# Minibinder swaps against a Planctomycetota 1,4-alpha-glucan branching enzyme

Target, 1,4-alpha-glucan branching enzyme from Planctomycetota: MSRTKTRRSVTKPVTKSKSTSKRTTDHKEIMKWAENRGGQPAAVKRTRGSKETGLIRIDFPGYSGSKSLEHISWDDFFKKFDKSKLQLVYQDKTKDGKKSRFNRLVKIKK

Starting binder: QYLSDREMYRLDDITEQYIIEAYALVKKDPRAKRRILRRIKRRLRRRLRRRGVSEKDIELLLSRIDRV

Predicted starting complex, target first:
Amino acid sequence: MSRTKTRRSVTKPVTKSKSTSKRTTDHKEIMKWAENRGGQPAAVKRTRGSKETGLIRIDFPGYSGSKSLEHISWDDFFKKFDKSKLQLVYQDKTKDGKKSRFNRLVKIKK
Amino acid sequence: QYLSDREMYRLDDITEQYIIEAYALVKKDPRAKRRILRRIKRRLRRRLRRRGVSEKDIELLLSRIDRV
């Protein structure tokens, strides 16, 4: 059993990089990042229609308002992602070194 | 700049409310889309600033309105 009670006394070298955010349009990179954190592709229900995927998000069931989201396939997610000309802005780690779930789906600007 | 998961979800939920409103208004009056989105982005920007959200993350959140 881990008995170390104070994590602050055991500090890794802290490199305060200004930006820990990464940007990507690579489908495999996005899938890997999301699935390693329990993330699933989803769309906002109220923006869906019979021929519309709707506004897409990555859903993390432990923290999301799942009532407003519908899970979709990665294929449908990436079809909408590419059509909408999006990129994923994301972080690998939190300030404390744990896996981050920070992500933003944003339009690529010229 | 670091955000906790809880704050990220809270900001996403707030932004989603504005996206849903924009979607509904644009559907009712598609010819006014540019004006509708500009007005909603201004309101969302004000709300995010009051919460102390960084200008960089504000711009990322506002860009989601452009997806409508």

All structures were computed rather than measured, and so was every verdict on whether a swap strengthened binding, weakened it or left it alone.

## Helix 1 and the N-terminal loop

Trial 1 paired D5E with I20G and underperformed the starting design, the initial baseline, by a wide margin in silico. Binder D5 had rested against target R101, and binder I20 against target V44 and R46. The variant could not be placed reliably on the target. Glycine removes a hydrophobic side chain and tends to weaken a helix, so I20G was a plausible cause, but neither swap was tested alone.

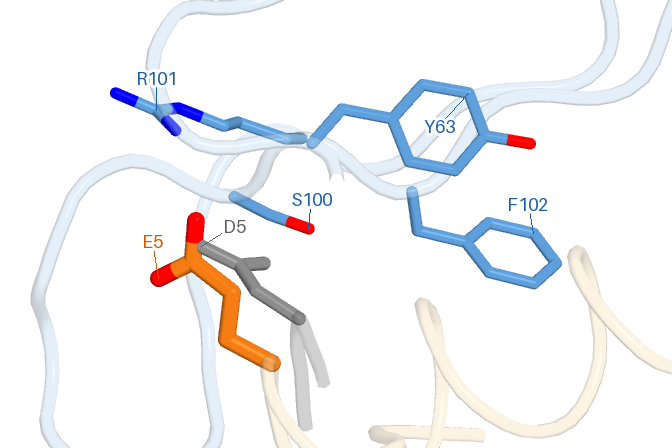
D5E beside target Y63, R101 and F102, with the old side chain in gray, the new one in orange and the target's residues in blue. Here and below, any dashes link polar atoms that lie close in one sampled model; a bond that most other predictions lack is treated as absent in the text.

Trial 2, D13S, also fell far short of the baseline in silico. Binder D13 had made no consistent contact with the target, yet the serine variant had no dependable binding mode. The contacts did not explain this, although losing a negative charge near target R57 may have mattered.

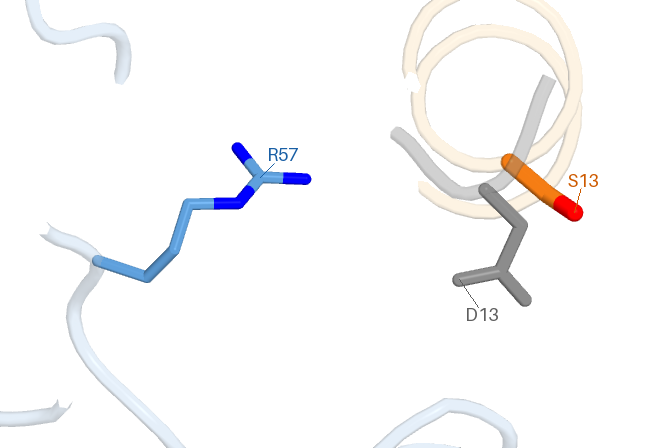
D13S shown with target R57.

In trial 3, Y9A underperformed in silico. The binder's tyrosine had lain against target F60 and Y63, and with alanine the docking became uncertain. A methyl group probably could not cover this aromatic patch as the ring had.

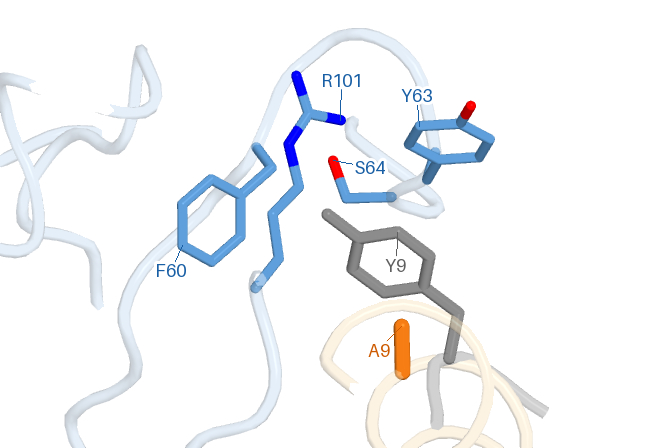
Y9A near target F60 and Y63, with the variant laid onto the earlier design's pose.

Trial 4 combined Y2D and R6F, and the pair heavily underperformed in silico. Binder Y2 had leaned on target T94 and K95, whereas binder R6 had no regular partner. No trustworthy pose emerged. Aspartate offers little surface for packing along a lysine side chain, though the phenylalanine could have shared the blame.

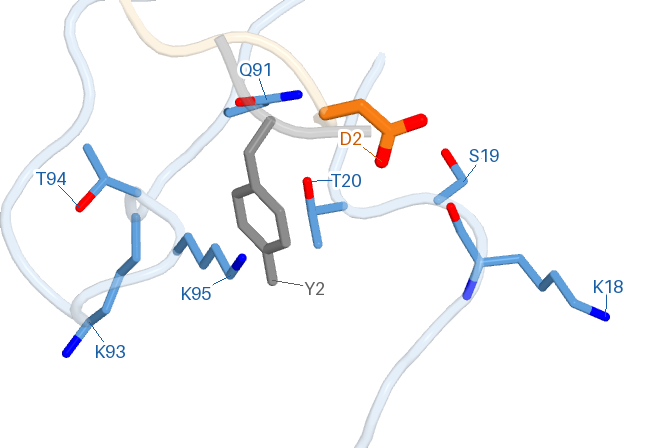
Y2D near target Q91, T94 and K95, with the variant superimposed on the earlier design's pose.

E16M with Y23V, trial 5, was another large underperformer in silico. Binder E16 had touched target V44 and formed a salt bridge with target R57. Binder Y23 had packed against target T47 and hydrogen-bonded to its backbone and to target E52. Neither new side chain could supply those polar interactions, which may be why the model found no convincing placement.

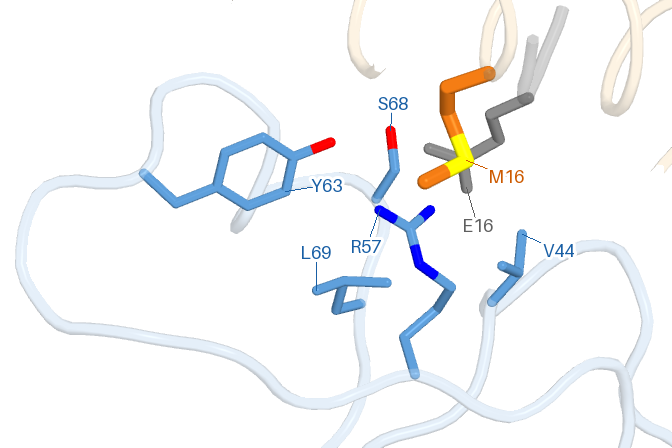
E16M among target V44, R57 and S68.

## Helix 3 and the strands around target R57 and R104

Trial 6 introduced D57I and L61Y, which together greatly underperformed the baseline in silico. Both binder positions had engaged target R104, the aspartate through a salt bridge and the leucine through packing. The variant's position on the target was unresolved. Removing the arginine's counter-charge or crowding it with a ring could each have been responsible.

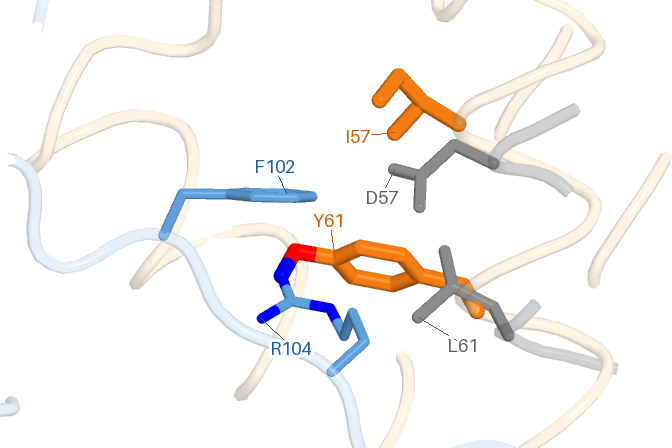
D57I and L61Y next to target F102 and R104.

Trial 7 made the swaps E16D and R67Q and outperformed the baseline by a wide margin in silico. Binder D16 kept the salt bridge to target R57 while giving up the contact with target V44. Binder R67 had hydrogen-bonded to the backbone of target I56 and L105 and touched target L86. Q67 lost those bonds and packed against target L55 and L86 instead.

Elsewhere, binder D13 replaced D12 as a partner of target R57, binder D5 reached target Y63, and binder S63 met target V106. The shorter acid may have seated helix 1 better, or one less positive charge may have suited this basic surface. The credit could not be divided, and both swaps entered the baseline.

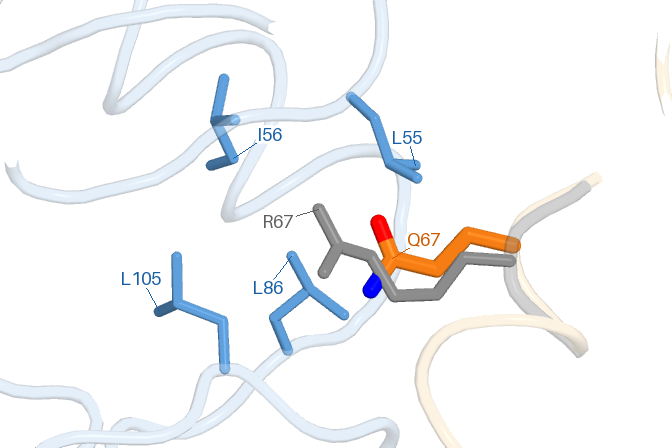
R67Q with target L55, I56, L86 and L105.

In trial 8, Y23M plus R64H underperformed that new baseline in silico. Methionine preserved the binder's packing on target T47. Binder R64 had sat against target R57 despite their like charges, while H64 packed on target L105 and hydrogen-bonded to its backbone. That looked favorable locally, but the bridge from binder D13 to target R57 disappeared, as did binder I20's contact with target V44. Those losses may have outweighed the gain.

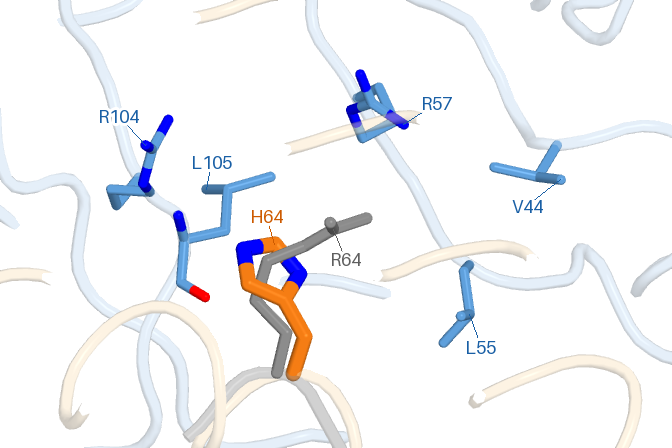
R64H near target R57, R104 and L105.

## The target's loops and the approach to R104

Trial 9 tested Y2E alone, and it underperformed severely in silico. Tyrosine had covered target T94 and K95, but glutamate retained only K95, and binder R64 lost its packing on target R57. Together with trial 4, this suggested that position 2 benefited more from a broad ring than from an acid, even beside a lysine.

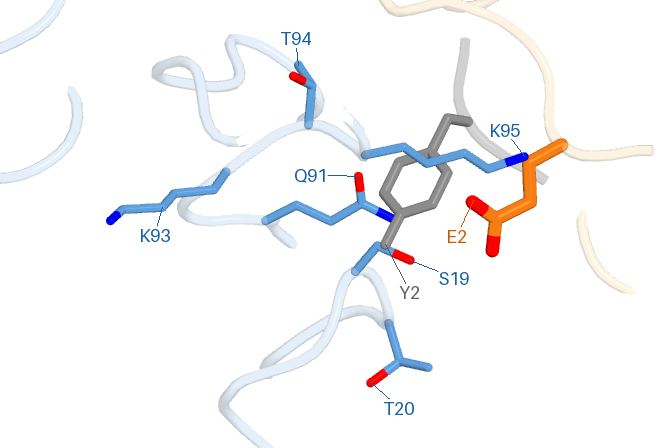
Y2E alongside target Q91, T94 and K95.

Trial 10, L11F with K56E, underperformed in silico. Binder L11 had grazed target R104, while F11 had no stable contact, and neither did either residue at binder position 56. The differences lay elsewhere. Binder D5 traded its packing on target Y63 and its salt bridge with target R101 for a hydrogen bond to the R101 backbone. Binder D13 lost target R57, and binder R64 came close to the like-charged target R104. The cost therefore seemed indirect.

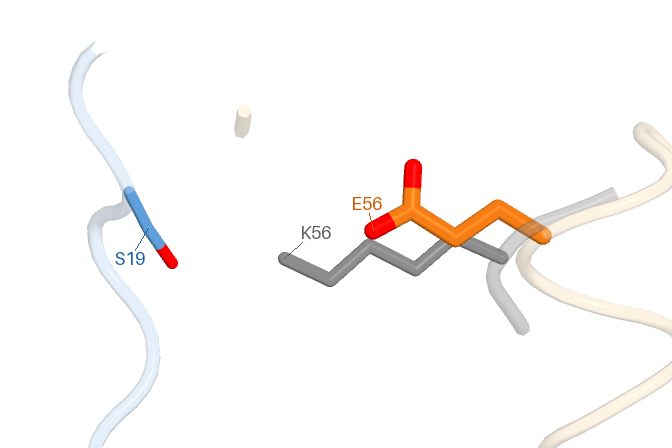
K56E shown with target S19.

R6E and D13A made up trial 11, a substantial underperformer in silico. Binder R6 had only brushed target Y63, and E6 made no lasting contact. Alanine removed position 13's salt bridge with target R57. Binder D12 picked up that arginine, but the bridges from binder D5 to target R101 and from binder D57 to target R104 were lost. As with D13S, the result was consistent with a need for acid at position 13, although R6E may have contributed.

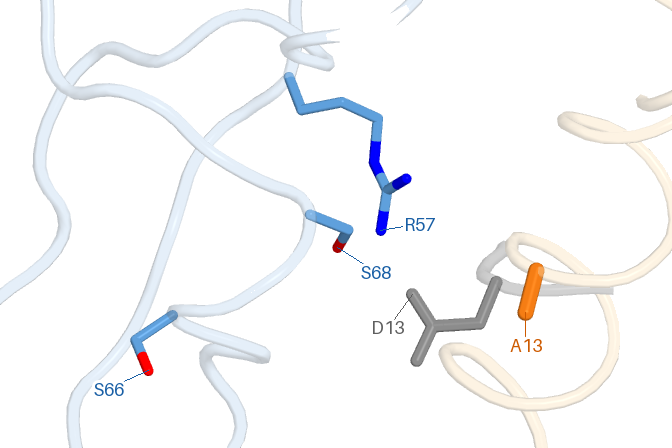
D13A near target R57, S66 and S68.

Trial 12 brought together Y9Q and L60Y and underperformed in silico. Binder Y9 had hydrogen-bonded to target D59 and packed on target Y63, and glutamine kept only the packing. Binder L60 had fitted against target V89, R104 and V106, of which tyrosine reached only R104. The binder shifted, pulling its Y2 away from target T94 and K95 and its M8 from target R101. The ring at position 60 may have been too bulky, while Y9Q echoed the earlier cost of removing that tyrosine.

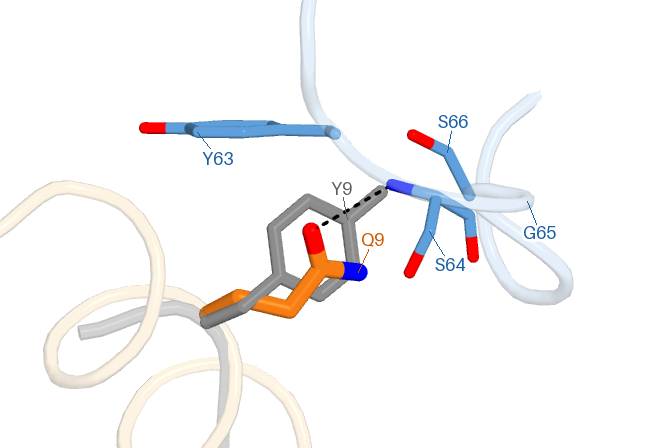
Y9Q near target Y63 and S64, with the old binder laid onto the new pose.

With L11M, trial 13 outperformed the baseline in silico. Like leucine, methionine only skimmed target R104, so its own contacts did not account for the gain. Binder D12 regained target R57, binder L60 reached target F102, and binder I20 moved from target V44 to T47. Binder Y2 and Y23 lost target T94 and T47, respectively. The flexible side chain perhaps let the helices settle differently, and L11M was carried forward.

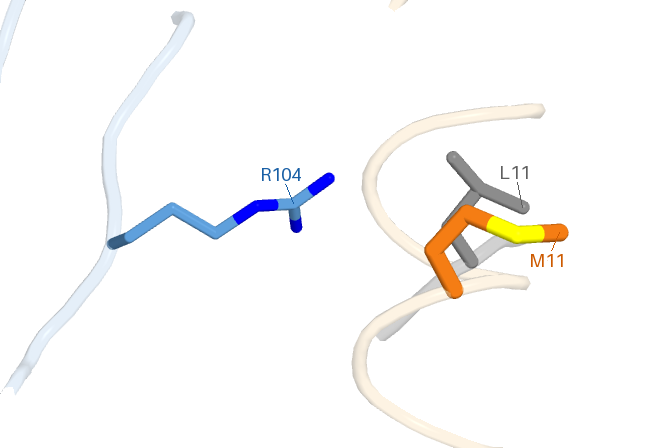
L11M beside target R104.

Trial 14, Q1E, roughly matched the baseline in silico. The binder's glutamine had made glancing contact with target T20 and Q91, whereas glutamate hydrogen-bonded to target S19 and touched target K95. Contacts at a mobile chain end may be worth little, and Q1 was retained.

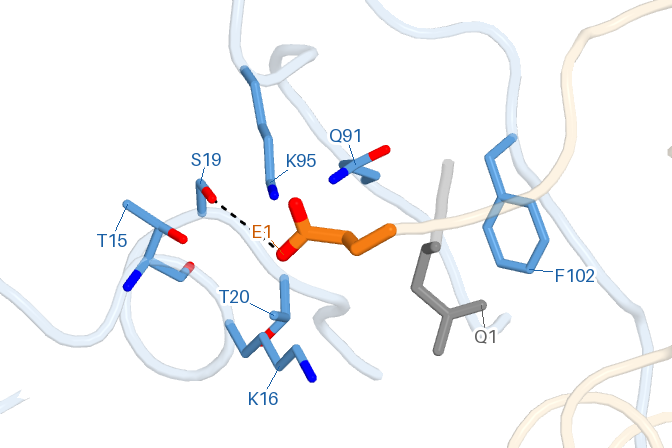
Q1E among target S19, T20, Q91 and K95.

## The strand from target L105 to K107

In trial 15, R64M underperformed sharply in silico. In this baseline, binder R64 hydrogen-bonded to the backbone of target L105 and packed on target V106. Methionine, unable to donate that bond, only brushed the surrounding residues. Binder Y9, D13 and D16 also lost interactions with target F60, R57 and L55, respectively. Arginine's reach and hydrogen bonding probably helped hold the pose. A donor alone might not suffice, since histidine had bonded to the same backbone in an underperforming pair.

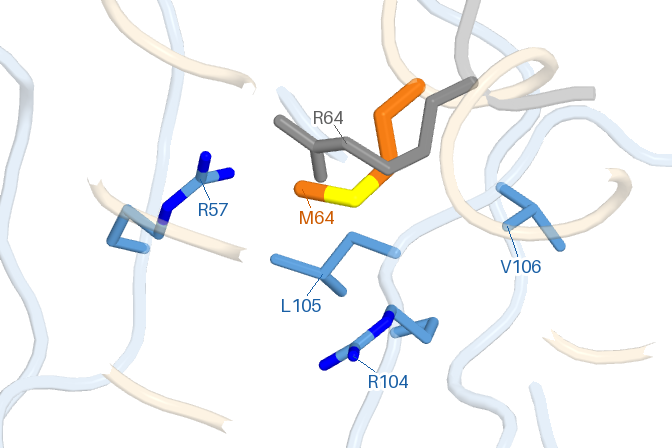
R64M with target R57, R104, L105 and V106.

Trial 16 coupled E59Q with S63N and outperformed the baseline in silico. Binder position 59 had no persistent target contact before or after. Binder S63 had scarcely reached target V106 and K107, but N63 packed on target V106 and K109 and made a backbone-to-backbone hydrogen bond with K107. Binder R64 also gained a bond to the backbone of target I56. The visible changes centered on position 63, but its effect was not isolated, and both swaps joined the baseline.

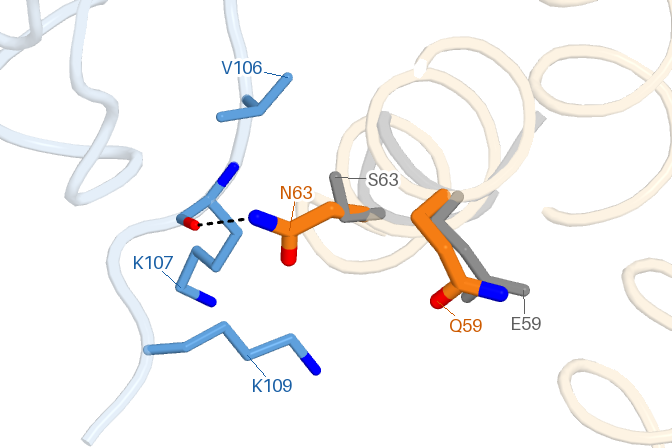
S63N and E59Q, shown with target V106, K107 and K109.

Trial 17 joined D16Q and N63H, which markedly underperformed in silico. Binder Q16 still packed on target L55 and added target V44 and S68 as partners, but its link to target R57 changed from a salt bridge to a neutral hydrogen bond. Binder H63 packed on target K107, losing the backbone bond and the contacts with target V106 and K109. Binder M8 and Y9 also lost hydrogen bonds, to target R104 and F60. The new contacts apparently did not make up for the lost charge pair and strand anchoring.

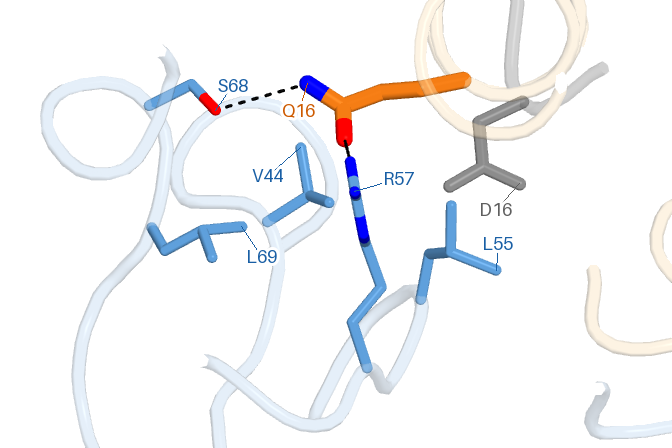
D16Q among target V44, L55, R57 and S68.

## The interface as a whole

The best design came from trial 16 and carried L11M, E16D, E59Q, S63N and R67Q. It far outperformed the starting design in silico, and its interface was predicted with confidence.

Final binder: QYLSDREMYRMDDITDQYIIEAYALVKKDPRAKRRILRRIKRRLRRRLRRRGVSEKDIQLLLNRIDQV

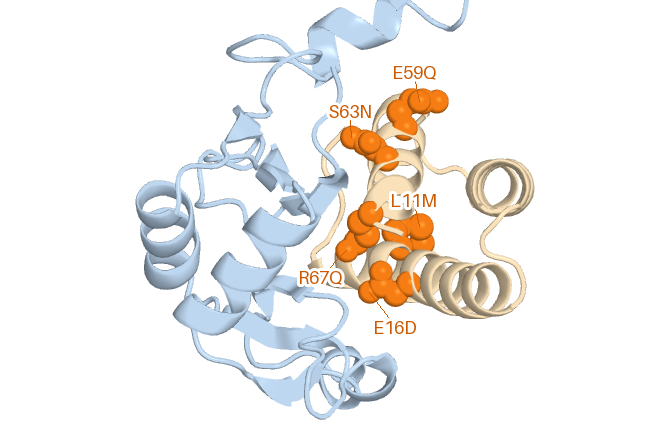
The whole final complex, with the target in pale blue, the binder in pale orange and the side chains that differ from the start as orange spheres.

The predictions favored acids facing the target's arginines: binder D12, D13 and D16 around target R57, binder D12 and D57 at target R104, and binder D5 at target R101. They also favored tyrosine at binder position 9, against target F60 and Y63, and at position 2, beside target K95. Aliphatic side chains supplied further packing, with binder M8 on target R101 and F102, binder I20 on target R46 and T47, and binder L60 on target V89, F102 and R104.

Along helix 3, the preferred combination was N63 against target V106 and K107, R64 bonding to the backbone of target I56 and L105, and a neutral Q67 on target L86. Methionine was favored over leucine at the peripheral position 11, while position 1 tolerated either glutamine or glutamate.

The clearest swaps to avoid, each predicted to weaken binding on its own, were Y2E, Y9A, D13S and R64M. With less certainty, because they came in pairs, the predictions also argued against neutralizing binder position 16 or 57, placing glycine at 20, and adding aromatic rings at 11, 60, 61 or 63.